A binder for this site had to cover aromatic and aliphatic side chains spread over helices and loops, while accommodating the charged groups and exposed backbone among them. The target was a DUF1016 N-terminal domain-containing protein from Prevotellaceae. Every structure and effect on binding described here came from computation, with no experiment behind it.

Target sequence: MSRQSLIQDLRQIIEQARVRVTATANYAQTMMYWHIGERINREVHDSQRAEYGKQIVSQVATQLQEEYGKKGFETRSIRRMMQFANFFADEQIVAQAARKLSWSHFIEVLPLKDDLQREFYITTEGDG

Starting minibinder: GVEEAALKIMEKVNEIVSDPNVLAYKAKMTSFSPDILEVRLTIIYIDEKGEIREETLIIRERVN

Modelled complex:
């Protein structure tokens, strides 16, 4: 009787701690990607050249892959980080949403199109 | 909360931009007020006459 109650309490303690660790990691990952995208978007905007935007994305992807490994830093992933930060322009808003949504969830639902969309997106962000 | 309103706005944006006649778009979400999220959605699309047009739409969702 009391042993089952003890085990149930211990199980809850362990599971709650594991859930918190995972949630903290998910939030940190999402916000890191947001800040990477935001910083690159600022770089491209300051250059006022769409051509530079294509070059810098490829260069950043290569350098980050060398330093931190390929997973998560492919050129496609860098572009999604940029699109994510363009969509969520307010850091406070994205931080609140990221407490409940993981990066994978954001990528699944973020409005995105193909390669022609990327050219338009990079070019028009400078007008903004 | 905020995540629910953001999901609803993204769903509405996806419905608009999924149209084959929409060639490109950009969207930016901001806080219109403490209780309302807003997206400014600019689309490049082909109209019923076959001409390329640019339009900006405002989409809002209440944070509950």
């Amino acid at each position: 009787m009391s042993r089952q109650s003890l085990i149930q309490d211990l199980r809850q303690i362990i599971e709650q701690a594991r859930v918190r660790v995972t949630a903290t990691a998910n939030y940190a990952q999402t916000m890191m990607y947001w800040h990477i995208g935001e910083r690159i978007n600022r770089e491209v905007h300051d250059s006022q050249r769409a051509e530079y935007g294509k070059q810098i994305v490829s260069q950043v992807a290569t350098q980050l892959q060398e330093e931190y490994g390929k997973k998560g830093f492919e050129t496609r992933s860098i572009r999604r980080m940029m699109q994510f930060a363009n969509f969520f322009a307010d850091e406070q808003i994205v931080a609140q949403a990221a407490r409940k949504l993981s990066w994978s969830h954001f990528i699944e639902v973020l409005p995105l199109k193909d390669d022609l969309q990327r050219e338009f997106y990079i070019t028009t962000e400078g007008d903004g | 909360g905020v995540e629910e309103a953001a999901l609803k706005i993204m769903e509405k944006v996806n419905e608009i931009v999924s149209d084959p006649n929409v060639l490109a778009y950009k969207a930016k979400m901001t806080s219109f007020s403490p209780d309302i999220l807003e997206v400014r959605l600019t689309i490049i699309y082909i109209d019923e006459k076959g001409e390329i047009r640019e339009e900006t739409l405002i989409i809002r969702e209440r944070v509950n």

The 64-residue binder met the target mainly through its first helix and first strand. Each candidate was compared with the parent sequence, meaning the best design up to that point. All mutations were in the binder, and every residue below numbered above 64 belongs to the target.

The first candidate was Val22Tyr/Met29Trp. Binder Val22, in a loop, had touched target Lys113 and hydrogen-bonded to it through the backbone. Met29, in the first strand, had lain against Phe87 and Phe88, with a backbone-to-backbone hydrogen bond to Phe87. In the prediction, this mutant looked like a big step backward. It could not be placed reliably on the target, and either larger ring might have been responsible.

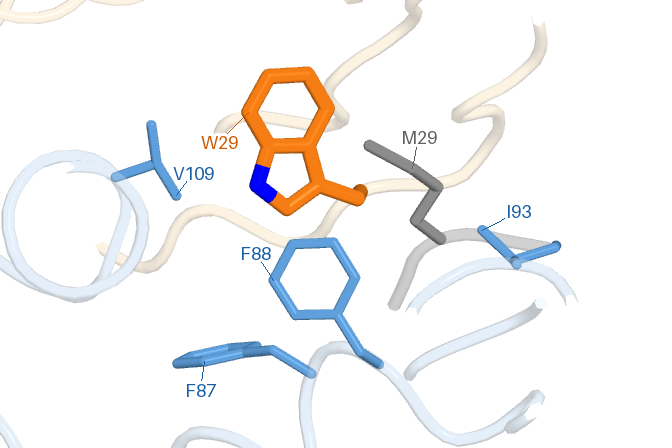
Met29Trp near target Phe87, Phe88, Ile93 and Val109, with the old side chain gray, the new one orange and target residues blue. Only one of the repeated predictions is pictured each time, with dashes for its possible hydrogen bonds; the discussion ignores those that don't recur across predictions.

Met29Trp was then made alone, at the position beside the two target phenylalanines. Under this variant, the predicted interaction was strongly disfavoured. Again no dependable complex emerged, so tryptophan was enough to cause a large loss. Its rigid double ring probably could not fit where flexible methionine had.

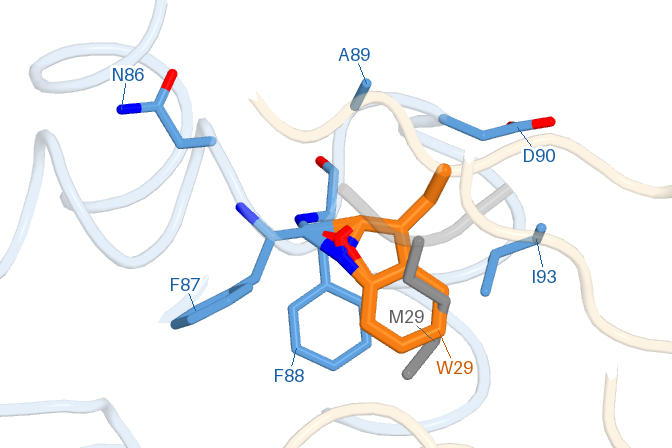
Met29Trp beside target Phe87, Phe88 and Ile93.

Ala6Tyr/Met29Tyr changed two residues that had touched target Phe88, one from the helix and one from the strand. From what the model said, the pair likely diminished binding severely. The binder's position was left uncertain. The new rings may have crowded the Phe88 region, though their effects could not be separated.

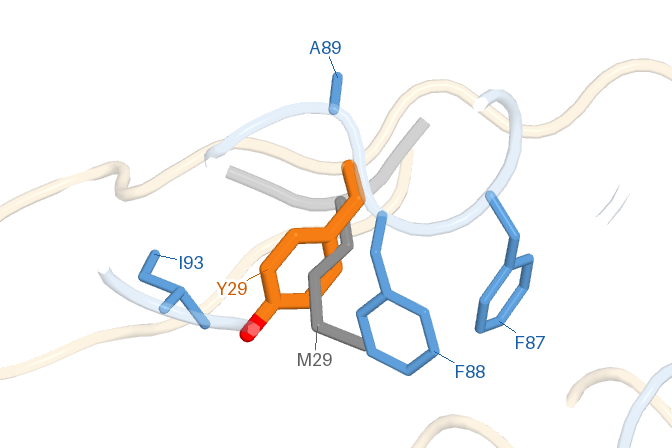
Met29Tyr with target Phe87, Phe88, Ala89 and Ile93.

Val2Ile/Glu3Lys altered the start of the helix, where Val2 had met target Gln96 and Glu3 had rested against Ala97, Lys100 and Leu101. With these mutations, predicted binding went down sharply. There was no trustworthy arrangement to inspect. A new positive charge near Lys100 was a plausible liability, but the isoleucine could also have contributed.

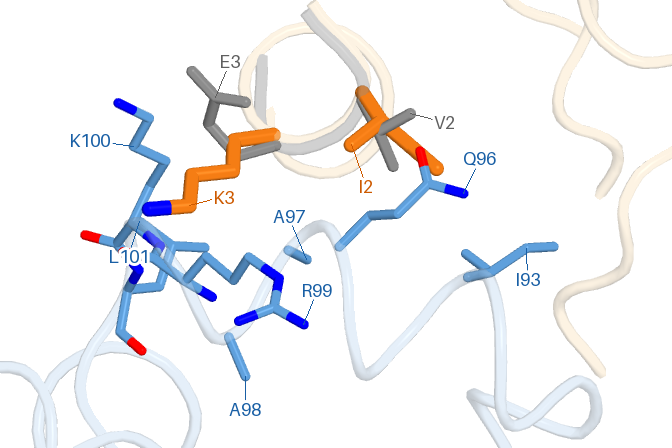
Val2Ile/Glu3Lys overlaid on the parent's pose, near target Gln96, Ala97, Lys100 and Leu101.

Tyr25Glu/Ala27Arg put charges into the first strand. Tyr25 had touched target Pro111, Leu112, Lys113 and Gln117, hydrogen-bonding to the backbone of the first two and, through its own backbone, to Gln117. Ala27 had contacted Phe87. As modelled, the mutant looked like a major setback. It found no clear placement, perhaps because burying charges against Pro111 or Phe87 would cost them their water.

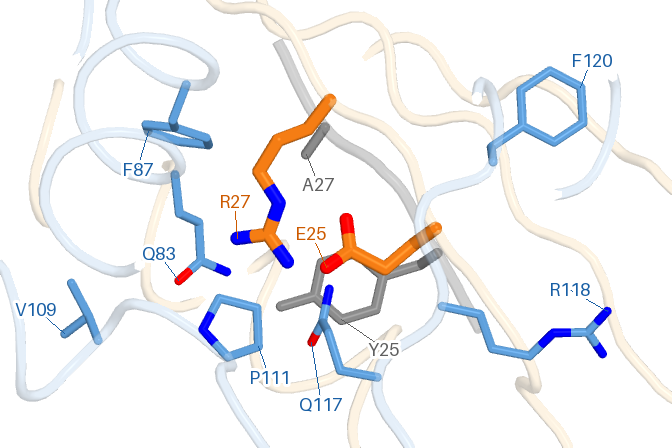
Tyr25Glu/Ala27Arg among target Phe87, Pro111, Gln117 and Phe120.

Met29Ile exchanged the methionine on target Phe87 and Phe88 for a nonpolar residue of similar size. The computed interaction was heavily disfavoured, and the complex was poorly defined. Isoleucine branches next to the backbone and has a shorter reach, which suggested that this position needed methionine's shape as well as its hydrophobicity.

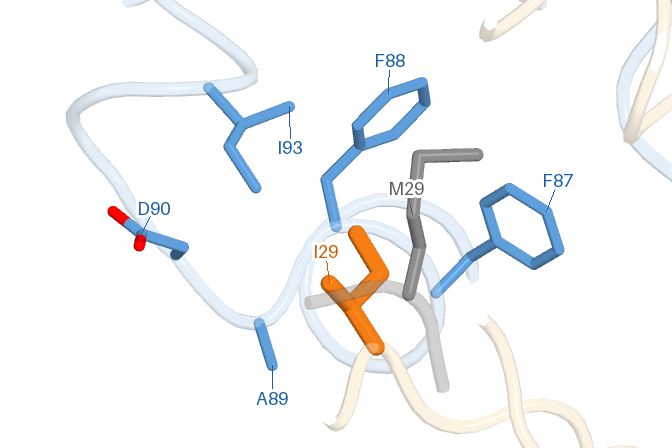
Met29Ile superimposed on the parent's pose, beside target Phe87, Phe88 and Ile93.

Glu3Gln/Ala27Leu neutralised the glutamate near target Lys100 and enlarged the alanine on Phe87. According to the model, this likely weakened binding a great deal. No convincing binding mode remained. Lost charge attraction and crowding at Phe87 were both possible causes.

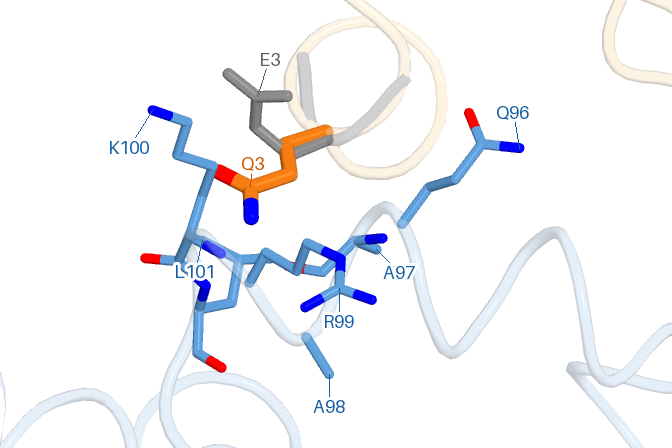
Glu3Gln laid onto the parent's pose, near target Ala97, Lys100 and Leu101.

Met10Phe replaced a helix residue that had reached target Phe87, Phe88, Val109, Leu110 and Pro111. Predicted binding went down with this mutation. The new ring's contacts could not be established, but a flat, rigid side chain probably followed this uneven hydrophobic surface less well than methionine.

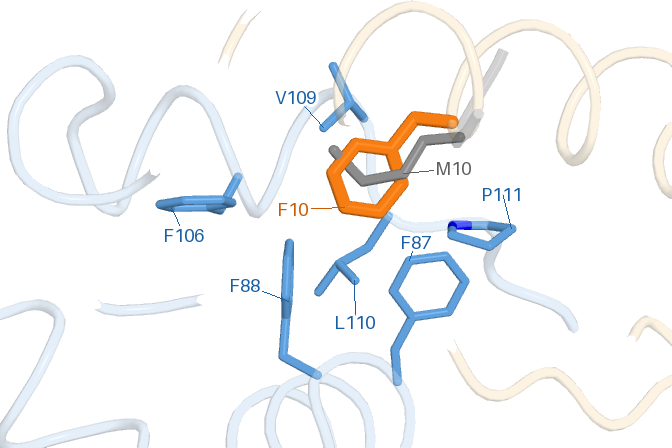
Met10Phe amid target Phe87, Phe88, Val109, Leu110 and Pro111.

In Ala24Gln/Lys26Leu, both original strand residues had touched target Phe120. Lys26 had also met Tyr121 and Thr124 and hydrogen-bonded to the Thr124 backbone. In the prediction, this mutant looked like a wash. Gln24 stayed on Phe120, and Leu26 on Phe120 and Tyr121, while the Thr124 contacts and Tyr25's backbone bond to Gln117 disappeared. Leucine may have stood in for the nonpolar stem of lysine, and the parent sequence was kept.

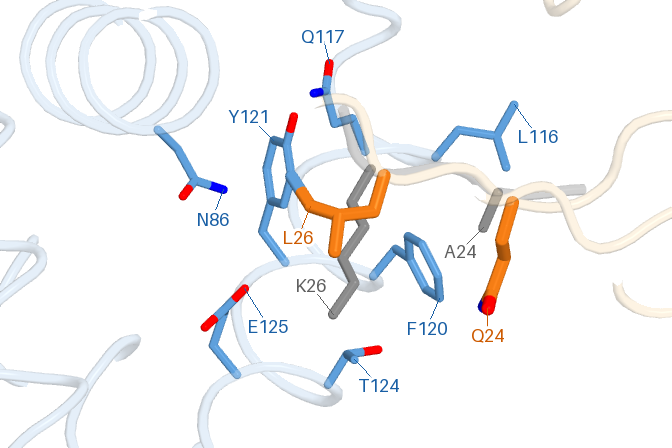
Ala24Gln/Lys26Leu with target Gln117, Phe120, Tyr121 and Thr124.

Tyr25Asn removed the ring that had lain along target Pro111, Leu112, Lys113 and Gln117. Under this variant, the modelled interaction was essentially unaffected. Asn25 made no lasting contact, and the contacts of Ala6 with Phe88, Met10 with Leu110 and Lys26 with Thor124 were lost too. These losses did not explain the even result, but the tyrosine appeared dispensable. The mutation was not retained.

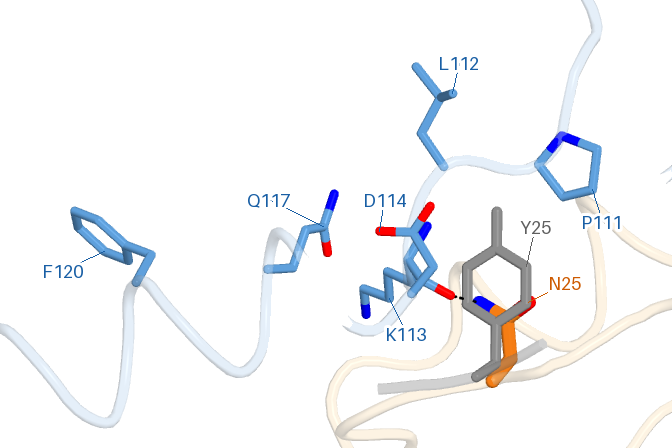
Tyr25Asn near target Pro111, Leu112, Lys113 and Gln117.

Val22Asp/Met29Lys placed charges where valine had touched target Lys113 and methionine had covered Phe87 and Phe88. The model indicated that binding was likely much diminished, and it gave no reliable complex. Lysine is unbranched like methionine, but its charged tip would be poorly solvated on a hydrophobic patch. The aspartate's share was unknown.

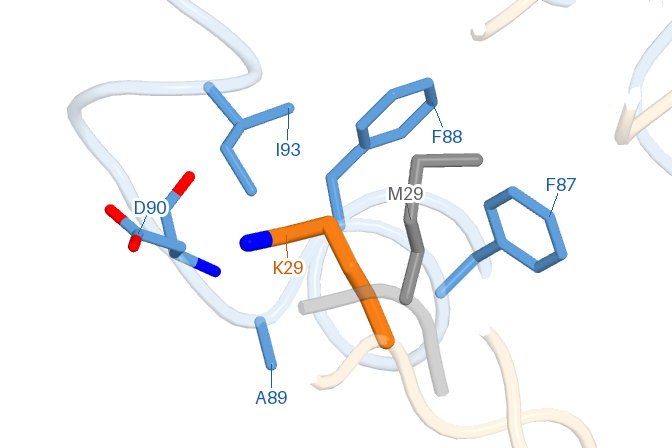
Met29Lys overlaid on the parent's pose, by target Phe87, Phe88 and Ile93.

Lys28Arg swapped a strand residue that had formed a salt bridge with target Glu125. With this mutation, predicted binding went up. Arg28 lay against Ala89, and the salt bridge was not seen in this structure. Arginine's broad guanidinium group may have offered more contact surface while preserving the charge, although the contacts did not settle the cause. This candidate became the parent sequence.

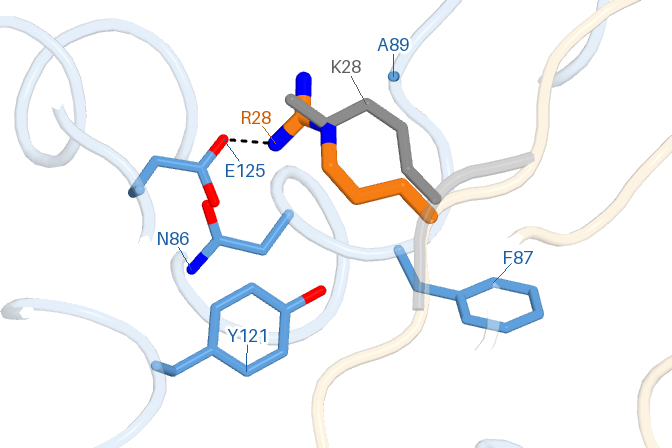
Lys28Arg with target Asn86, Ala89 and Glu125.

Asn14Lys/Ser33Asp came next. Helix residue Asn14 had hydrogen-bonded to the target's Val109 backbone and touched Pro111, whereas Ser33 had no steady partner. As computed, the mutant looked like a step backward. Its placement was doubtful. A long, charged side chain may have suited the surface at Pro111 poorly, but the aspartate could not be ruled out.

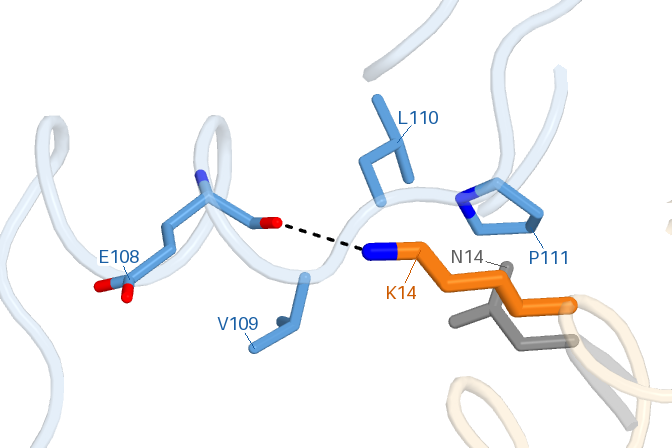
Asn14Lys beside target Val109, Leu110 and Pro111.

Leu23Lys/Ser31Phe changed the first strand, where Leu23 had made no consistent target contact and Ser31 had touched Ile93. Under this variant, the predicted interaction was favoured. Lys23 only grazed Leu116, while Phe31 lay against Gln92 and Ile93. Met29 also reached Ile93, though binder Val39 lost Phe87. Fuller hydrophobic coverage of Ile93 was a reasonable explanation, but neither mutation was tested alone. Both were carried forward.

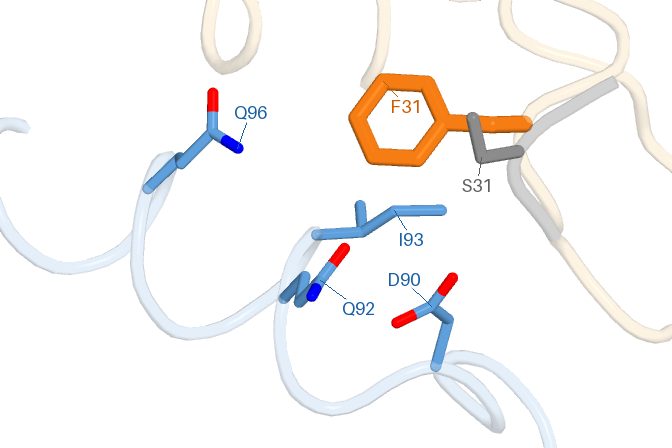
Ser31Phe near target Asp90, Gln92, Ile93 and Gln96.

Tyr25Asp/Arg28Phe was made on this updated parent. Here Tyr25 had touched and hydrogen-bonded to target Pro111 and Gln117, and Arg28 had formed a salt bridge with Glu125. By the model's account, the pair likely reduced binding drastically. No well-defined complex resulted. Since asparagine had earlier been tolerated at position 25, the added negative charge or the removal of arginine seemed a likelier cause than loss of the tyrosine ring.

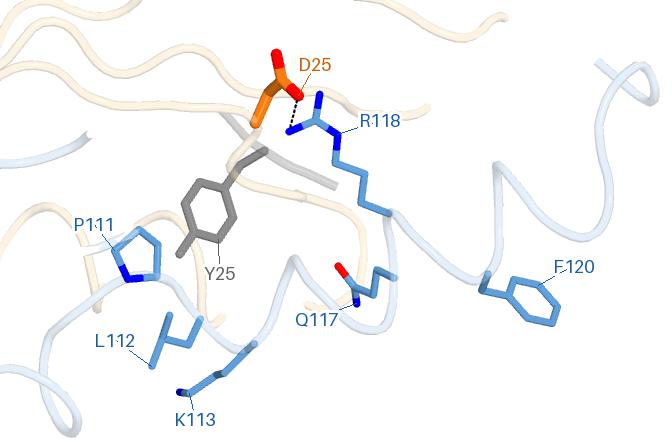
Tyr25Asp among target Pro111, Leu112, Lys113 and Gln117.

Glu3Asp/Leu7Phe changed neighbouring turns of the helix. Glu3 had contacted target Ala97, Lys100 and Leu101, and Leu7 had contacted Leu101, His105 and Val109. With these mutations, computed binding dropped steeply. Asp3 kept the same partners, but Phe7 retained only Val109. The ring may have fitted poorly beside Leu101, and aspartate, a weaker helix former than glutamate, may have added to the loss.

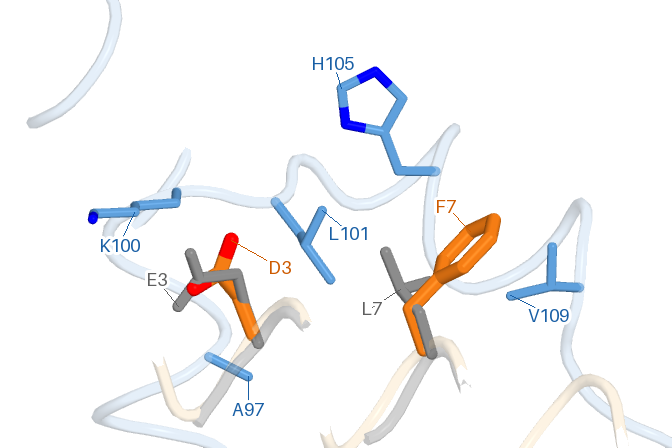
Glu3Asp/Leu7Phe with target Ala97, Lys100, Leu101, His105 and Val109.

Ala6Val/Ala27Gly enlarged one alanine and trimmed another. In this parent, Ala6 had only brushed target Phe88, while Ala27 had touched Phe87 and made a backbone hydrogen bond to Tyr121. In the prediction, the mutant looked like a large improvement. Val6 sat against Phe88, and Gly27 lightly met Asn86 and Phe87. Elsewhere, binder Val17 gained Pro111 and Val39 regained Phe87, while Leu7 lost His105 and Val13 lost Pro111. Valine may have filled a gap as glycine let the strand settle differently, but the credit belonged to the pair. It became the parent sequence.

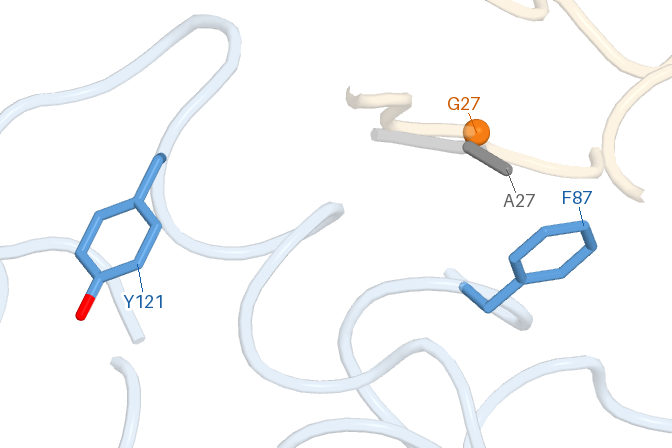
Ala27Gly beside target Phe87 and Tyr121.

Ala24Tyr added a ring at a strand position that by then had no stable target contact. Under this variant, the predicted interaction was about unchanged. Tyr24 reached target Tyr121, but this contact was perhaps too peripheral to add much. The parent sequence stayed.

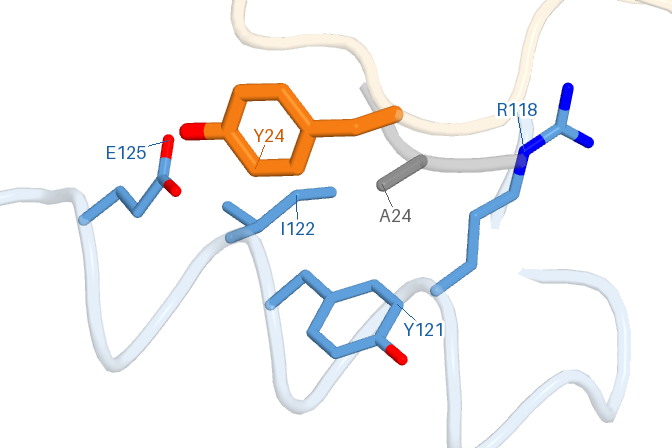
Ala24Tyr near target Arg118, Tyr121, Ile122 and Glu125.

Asn14Leu replaced the amide that had hydrogen-bonded to the target's Val109 backbone and touched Pro111. From what the model said, it likely had no real effect on binding. Leu14 rested on Val109 and Pro111. Binder Val6 gained Ala97, Ala24 gained Gln117 and Tyr25 gained Leu110, while Glu3 lost Ala97 and Leu101, and Phe31 lost Gln92. Nonpolar contact may have offset the missing hydrogen bond. The mutation was not adopted.

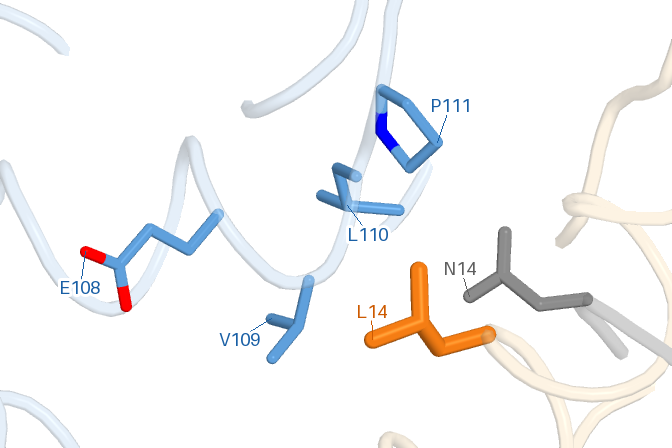
Asn14Leu with target Val109, Leu110 and Pro111.

The best design overall carried Ala6Val/Leu23Lys/Ala27Gly/Lys28Arg/Ser31Phe. It was predicted to bind far better than the starting design, with a confidently modelled interface.

Final sequence: GVEEAVLKIMEKVNEIVSDPNVKAYKGRMTFFSPDILEVRLTIIYIDEKGEIREETLIIRERVN

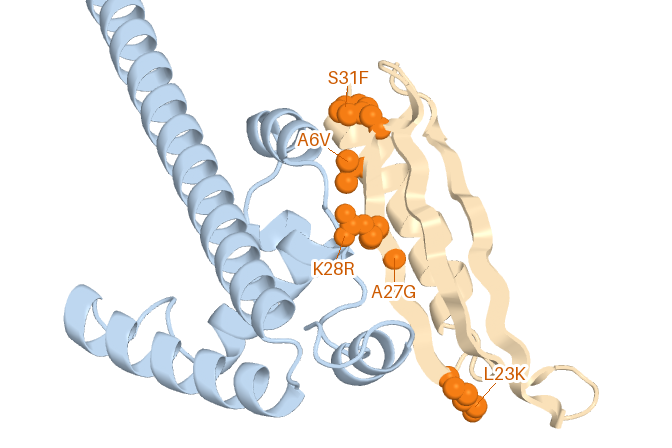
The whole final complex, with the target pale blue, the binder pale orange and side chains that differ from the start as orange spheres.

The predictions favoured closely fitted nonpolar coverage of target Phe87, Phe88, Ile93, Leu101 and Val109 through Pro111. Binder Met10 and Met29 were central, and flexible methionine was preferred over every replacement tried at either position. Met29 also tied the strand to the Phe87 backbone. Around them, Val6 covered Phe88, Leu7 met Leu101, Val13 and Val39 met Phe87, Val17 met Pro111, and Phe31 and Leu37 covered Ile93. Val6 with Gly27, and Phe31 with Lys23, were supported only as pairs.

Among polar positions, the predictions favoured arginine over lysine at 28, although it had no steady contact in the final complex, and keeping Glu3 near target Lys100, although it was never changed alone. There was more freedom at binder positions 14, 24, 25 and 26, where uncharged replacements were tolerated even when hydrogen bonds were lost. The clearest things to avoid were tryptophan or isoleucine at 29 and phenylalanine at 10. On the weaker evidence of paired mutations, the predictions also argued against rings at 6 and 7, large side chains at 27, lysine at 14 or 29, and acids at 25.